# Designing a nanobody against a gp18 domain protein

The target is a cyanophage baseplate Pam3 plug gp18 domain-containing protein from Rhodanobacteraceae, possibly just one domain of it.

Target sequence: MTQRFYEVPLSARTQRCTVTLLNVSYQLTITWRDAASQWLLDVADATGNALLQGLLLIPGTNLLGQYAHQGIGAGLLVMLDNGTDDTVTFDNLGSTSHLRFVVNA

Starting nanobody: EVQLQASGGGLVQAGGSLRLSCAASRSIRGLYIMGWYRQAPGKQRELVASIFLDGDTYYPDSVKGRFAISRDNAENTVYLQMNSLKPEDTAVYYCNTYDGNGEEFWGQGTQVTVSS

Co-folded model of the target and the binder:
Amino acid sequence: MTQRFYEVPLSARTQRCTVTLLNVSYQLTITWRDAASQWLLDVADATGNALLQGLLLIPGTNLLGQYAHQGIGAGLLVMLDNGTDDTVTFDNLGSTSHLRFVVNA
Amino acid sequence: EVQLQASGGGLVQAGGSLRLSCAASRSIRGLYIMGWYRQAPGKQRELVASIFLDGDTYYPDSVKGRFAISRDNAENTVYLQMNSLKPEDTAVYYCNTYDGNGEEFWGQGTQVTVSS
């Protein structure tokens, strides 16, 4: 068993994408909230049923940690490139900030 | 760029405990995931514990409840507390980490031998 990383390719805009982890597909919605100056993540299953909502993209936090009972089977975190920003900004999403799944395979 | 030094291995009787230490050459506040692996002769290296920057942890079922990983950011050190050791825990134990660019770094191994 080793850890493997899978990057979700993102850009600095509100967007939706589909990822497949451990043969299960999920829909990710990434939304910029101007009033809060924060990126939010919502996770849904392949049919659009909500699993997790309103997760803040804070670097180094396992976004799925308190939701392990949802059965996704992976960790999810934002990592910042060395020597860059300290937070996930509007402009750095997908460039120097990276949303990555961590799978223990 | 990151140098890791693992220590604390040794010989212990079954049912005993050991604490392994992994000292890093730089602040671990920028190290997003740190982990411990083990490799027994003739087997593949396997993850036994990992810890996120926020302190969240993961353990495979084979060690869950017996092993506890922790991090001390002030000492730039990650620990593995191993309790209720079994002969099948005998292996060389390695620590690793990933930097912000996703590059992987490994420490030298420390031998743990559990006698029956």

The site combines target strands, which carry hydrophobic F5, L77, M79 and V102, with loops that include P59 to N62 and polar D81 and N82. Numbering runs sequentially along each chain, without an antibody scheme.

All structures are computed, and each mutation's effect is inferred from the modelled interface rather than measured. Each trial alters the reference, meaning the best design so far, and is compared with it.

1. What does N101->M do in the binder's CDR3? Prediction: It is expected to hurt. Asparagine hydrogen bonds to the backbone of target N82, whereas methionine only rests against target D81. A backbone bond between binder D54 and target G60 also disappears, so lost hydrogen bonding is a plausible cause.

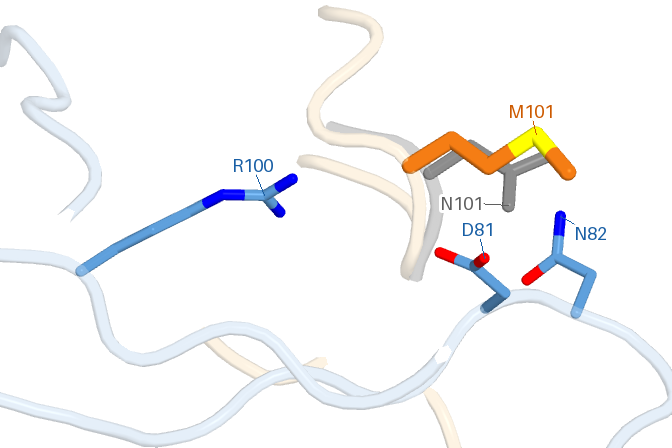
N101->M beside target D81, N82 and R100, with the old side chain gray, the new one orange and target residues blue. Here and below, any dashes link polar atoms that lie close in one sampled model; some don't hold up in repeat predictions, and the text doesn't count them.

2. How do D99->T and N101->R fare together in CDR3? Prediction: The modelled interaction gets stronger, and both mutations enter the reference. T99 gives up aspartate's hydrogen bond to target N82, while R101 bonds to N82 and lies against target D81. Removing a negative charge and adding a positive one near D81 may help, but neither mutation can be credited alone.

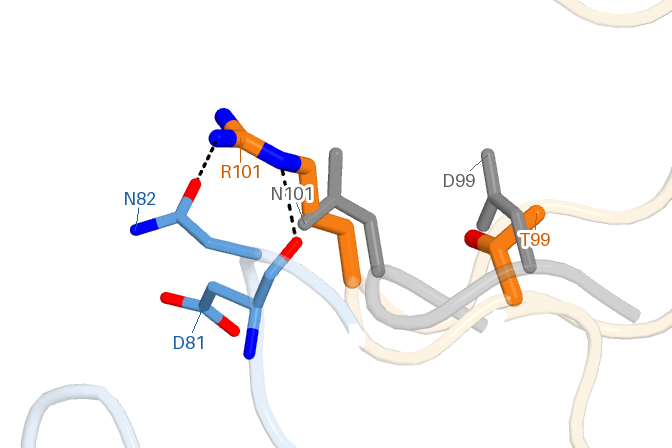
D99->T and N101->R with target D81 and N82.

3. What follows from Y32->V in CDR1 with G100->S in CDR3? Prediction: The pair is expected to reduce affinity sharply, and no reliable pose emerges. In the reference, Y32 covers target P59, G60, M79 and T84, and G100's backbone bonds to target R100. Valine's short reach or serine's added bulk could be responsible.

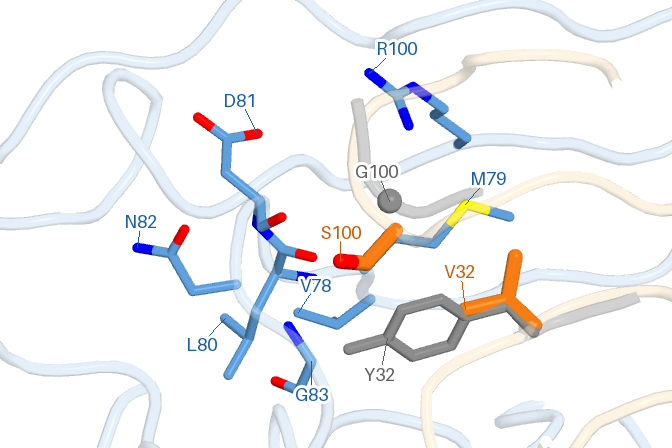
Y32->V and G100->S overlaid on the reference pose, with target V78 to G83 and R100.

4. What happens with Y98->L in CDR3? Prediction: This is a poorer predicted binder. Leucine still touches target F5 and M79 but misses target R100, suggesting that the longer aromatic side chain offers useful reach.

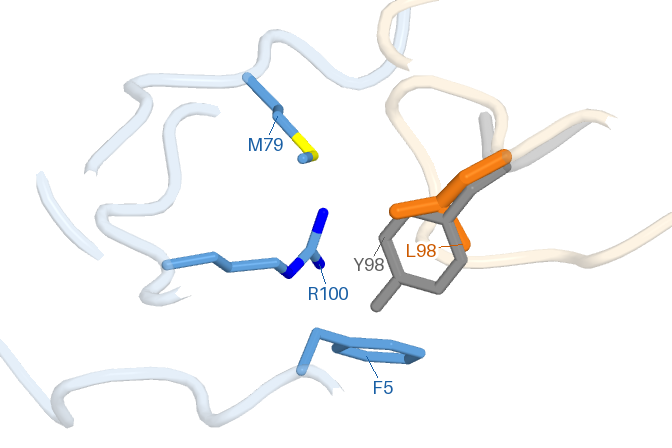
Y98->L with target F5, M79 and R100.

5. What is the effect of G100->Y in CDR3? Prediction: The modelled interaction gets much weaker. Glycine bonds to target R100 through its backbone, while the variant cannot be placed with confidence. Such a close approach may leave no room for a ring.

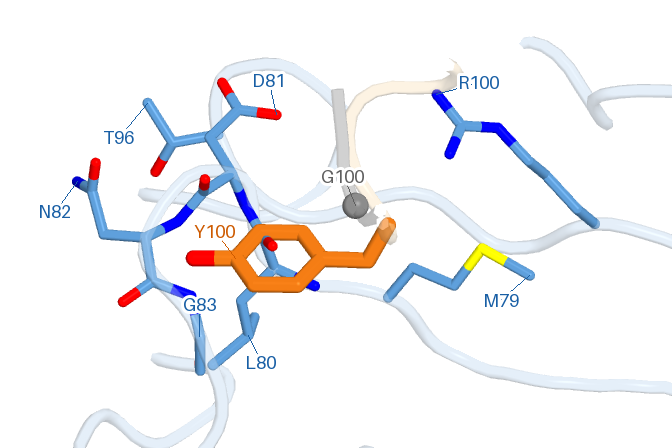
G100->Y overlaid on the reference pose, near target M79 to G83 and R100.

6. How does F52->D fare in CDR2? Prediction: It is expected to hurt greatly, leaving the binding geometry uncertain. Phenylalanine sits against target N62, G75, L77 and V102. A short, charged side chain probably suits this largely hydrophobic patch poorly.

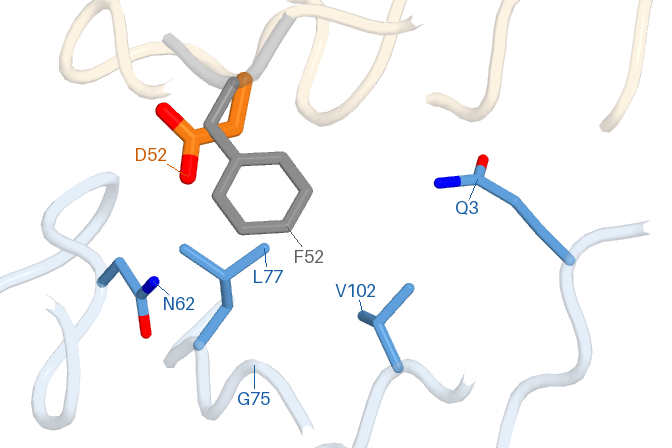
F52->D overlaid on the reference pose, near target N62, G75, L77 and V102.

7. What does F52->Y do at the same position? Prediction: It is expected to enhance affinity and is carried forward. Tyrosine keeps a ring against target N62 and L77, although contacts with G75 and V102 drop away, as do some elsewhere. Its hydroxyl may suit the patch's polar edge, but the contacts do not explain the gain.

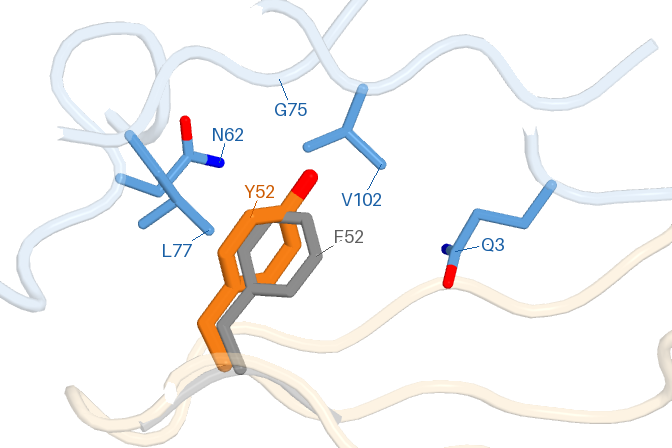
F52->Y with target N62, G75, L77 and V102.

8. What comes of Y58->P in CDR2? Prediction: The result is a far poorer predicted binder, with no dependable pose. Tyrosine lies against target M1 and N104. Proline removes that ring and a backbone hydrogen bond donor, and may distort the nanobody locally.

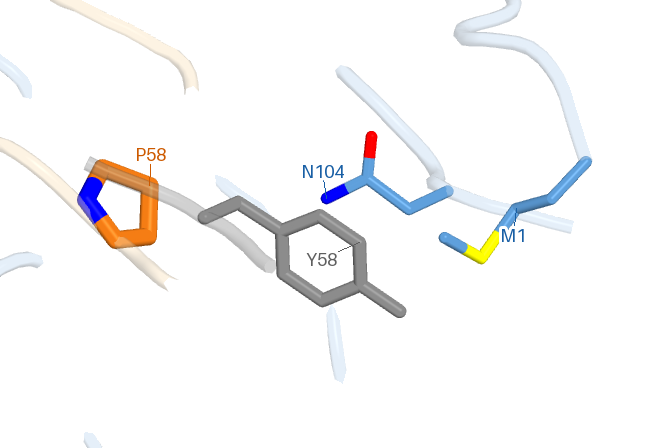
Y58->P with target M1 and N104.

9. How about Y58->E? Prediction: The modelled interaction gets weaker. Glutamate hydrogen bonds to target N104 but loses the ring's packing against M1 and N104. The new bond apparently does not repay the loss of a broad contact surface.

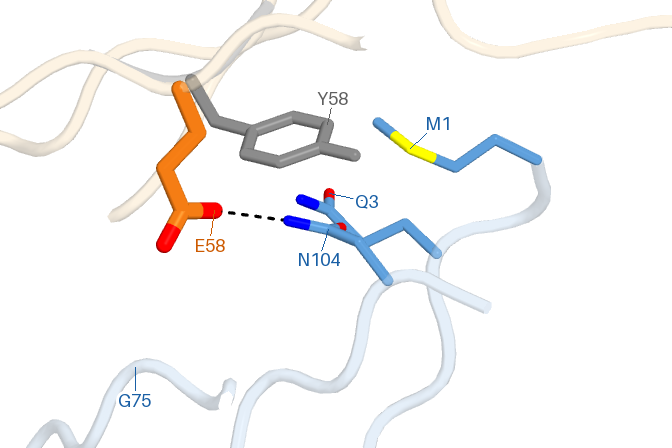
Y58->E with target M1, Q3, G75 and N104.

10. What happens with Y32->R in CDR1? Prediction: Affinity is expected to fall steeply, and the variant has no trustworthy placement. Tyrosine contacts target P59, G60, M79 and L80 and bonds to the L80 backbone. Arginine is long enough, but its charge and flexibility probably fit this nonpolar surface badly.

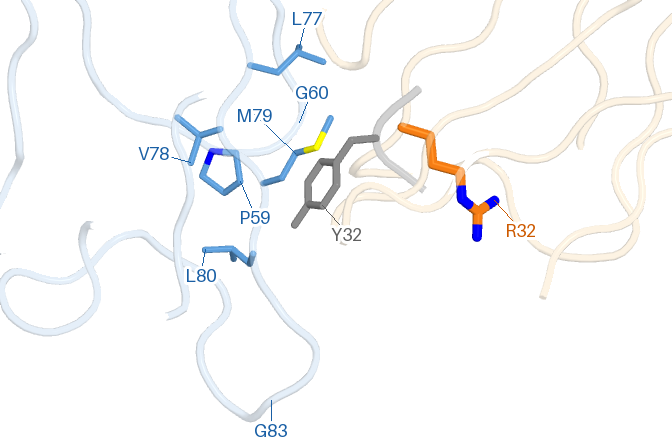
Y32->R near target P59, G60, M79 and L80.

11. What is the effect of D54->E in CDR2? Prediction: It is expected to reduce affinity. Glutamate keeps the backbone bond to target G60 and the contact with T61, but loses the hydrogen bond to the target N62 backbone. Since the charge is unchanged, side chain length seems to matter.

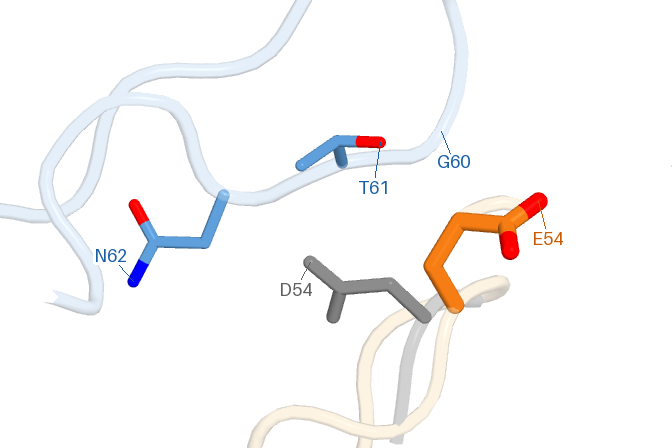
D54->E with target G60, T61 and N62.

12. How do Y32->G in CDR1 and D54->Y in CDR2 fare together? Prediction: They are expected to hurt severely, and the complex is not confidently modelled. Gone are the ring against target P59 and M79 and the carboxylate that bonds to the target N62 backbone. Their shares of the damage cannot be separated.

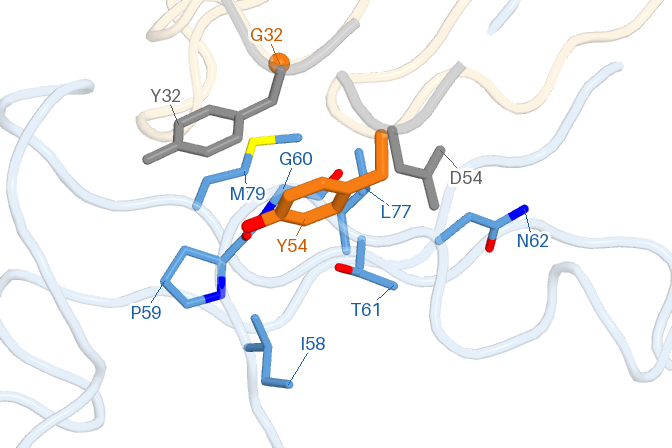
Y32->G and D54->Y overlaid on the reference pose, with target I58 to N62, L77 and M79.

13. What does G100->K do in CDR3? Prediction: This is a much poorer predicted binder, lacking a reliable pose. As with tyrosine here, adding a side chain may crowd the backbone's approach to target R100 or prevent a loop shape that glycine allows.

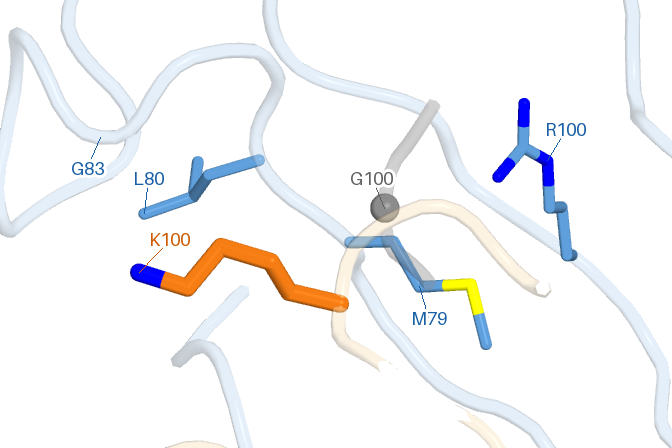
G100->K with target M79, L80, G83 and R100.

14. What follows from Y52->A in CDR2? Prediction: The modelled interaction becomes far weaker, and its geometry is unresolved. Alanine is probably too small to cover target N62 and L77 as tyrosine does. It adds no charge, so losing the ring appears costly in itself.

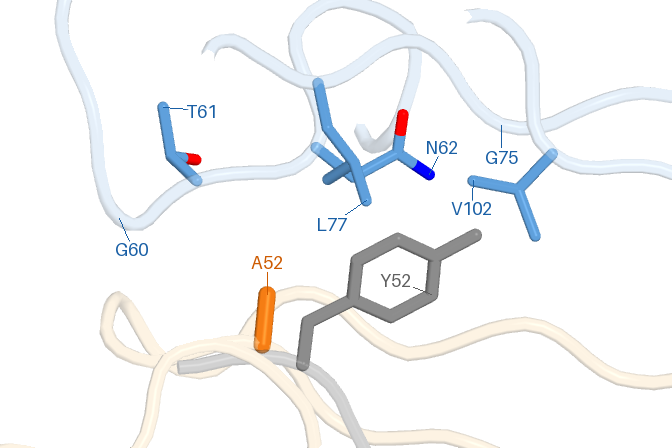
Y52->A near target N62, L77 and V102.

15. How does D56->I fare in CDR2? Prediction: It is expected to reduce affinity greatly. Aspartate hydrogen bonds to target N62, whereas isoleucine only grazes target N62 and Q66. Binder D54 also loses its backbone bond to target G60, and new CDR1 contacts with target G83 and T84 apparently cannot compensate.

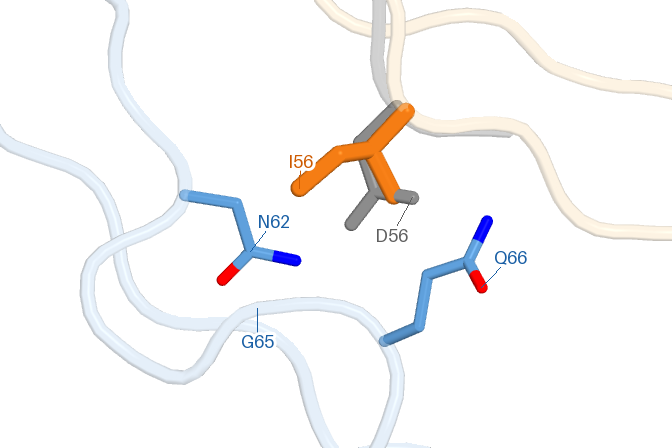
D56->I with target N62, G65 and Q66.

16. What does Y98->L do now that the reference carries Y52? Prediction: It is again expected to hurt. Leucine retains target F5 and M79 and loses target R100, and this time binder S50 also loses its bond to target Q3. The same result in both backgrounds supports a preference for tyrosine.

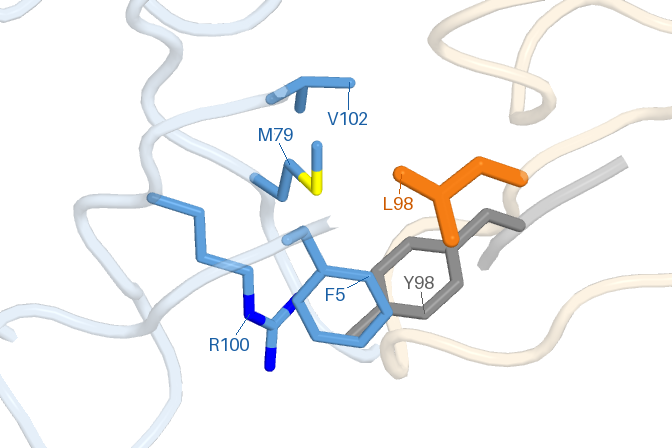
Y98->L with target F5, M79, R100 and V102.

17. What comes of Y32->L in CDR1 with D54->G in CDR2? Prediction: The modelled interaction weakens drastically, with no convincing pose. Leucine cannot reproduce tyrosine's hydrogen bond to the target L80 backbone, and glycine has no side chain to reach that of target N62. Either loss, or both, could matter.

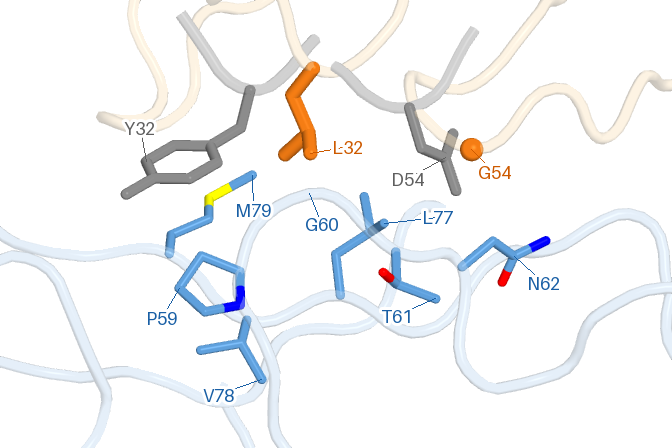
Y32->L and D54->G with target P59 to N62 and L77 to M79.

18. What happens with Y52->R in CDR2? Prediction: It makes a far poorer predicted binder, whose position on the target is uncertain. Arginine is large, so size alone seems insufficient to replace the ring against target N62 and L77.

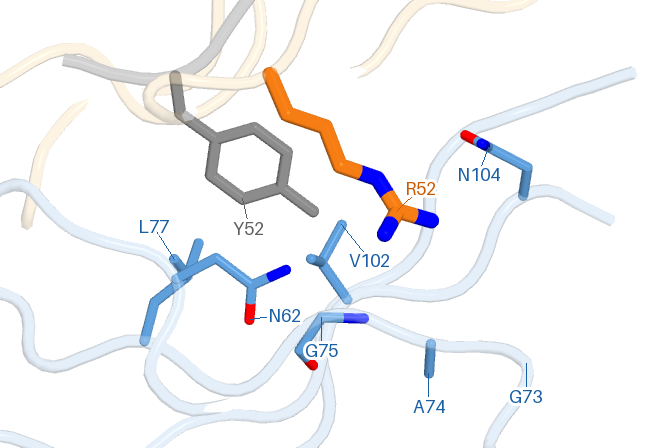
Y52->R near target N62, G75, L77 and V102.

19. What is the effect of T99->G in CDR3? Prediction: It is expected to help and joins the reference. Both residues merely brush target M79 and R100. Elsewhere, binder R101 trades a bond to the target D81 backbone for a salt bridge with D81, and binder L53 gains a backbone bond to target G60, though Y32 loses its bond to target L80. Glycine's flexibility may let the loop settle more favorably.

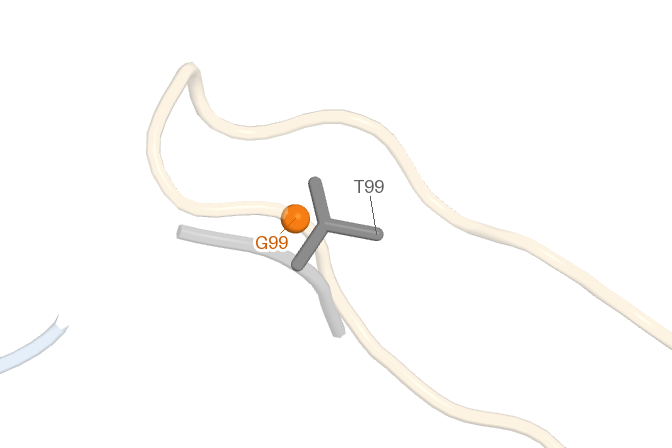
Close-up of T99->G, with no target residue near enough to be drawn.

The best design carries F52->Y, D99->G (by way of threonine) and N101->R, and is a far better predicted binder than the start.

Final nanobody: EVQLQASGGGLVQAGGSLRLSCAASRSIRGLYIMGWYRQAPGKQRELVASIYLDGDTYYPDSVKGRFAISRDNAENTVYLQMNSLKPEDTAVYYCNTYGGRGEEFWGQGTQVTVSS

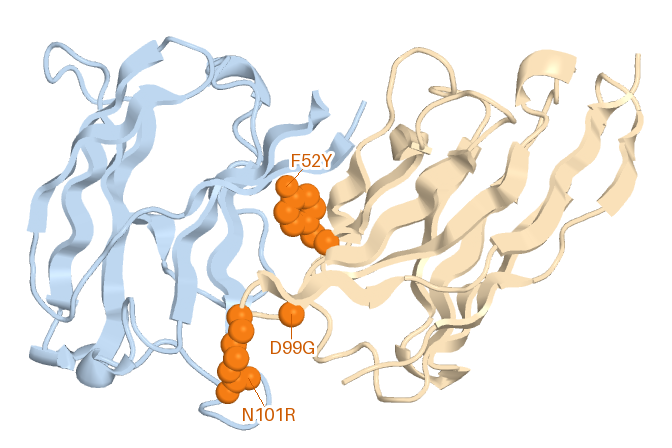
The final complex, with the target pale blue, the binder pale orange and side chains that differ from the start as orange spheres.

Against this target, the predictions favor aromatic rings spread across the site. Binder position 52 wants tyrosine, or less ideally phenylalanine, against target N62 and L77. Tyrosine is also preferred at binder 32, over target P59 and M79, at 58, beside target M1 and N104, and at 98, on target F5.

The target's loops appear to need well-placed polar partners. Aspartates at binder 54 and 56 hydrogen bond to target N62, and arginine at 101 pairs with target D81, although that mutation is never tested alone. Glycines at binder 99 and 100 are favored, probably for flexibility and close approach.

The predictions argue against small or charged residues at binder 52, replacing the other interface tyrosines tested, lengthening D54, a hydrophobic swap like isoleucine at 56, and bulky side chains at 100.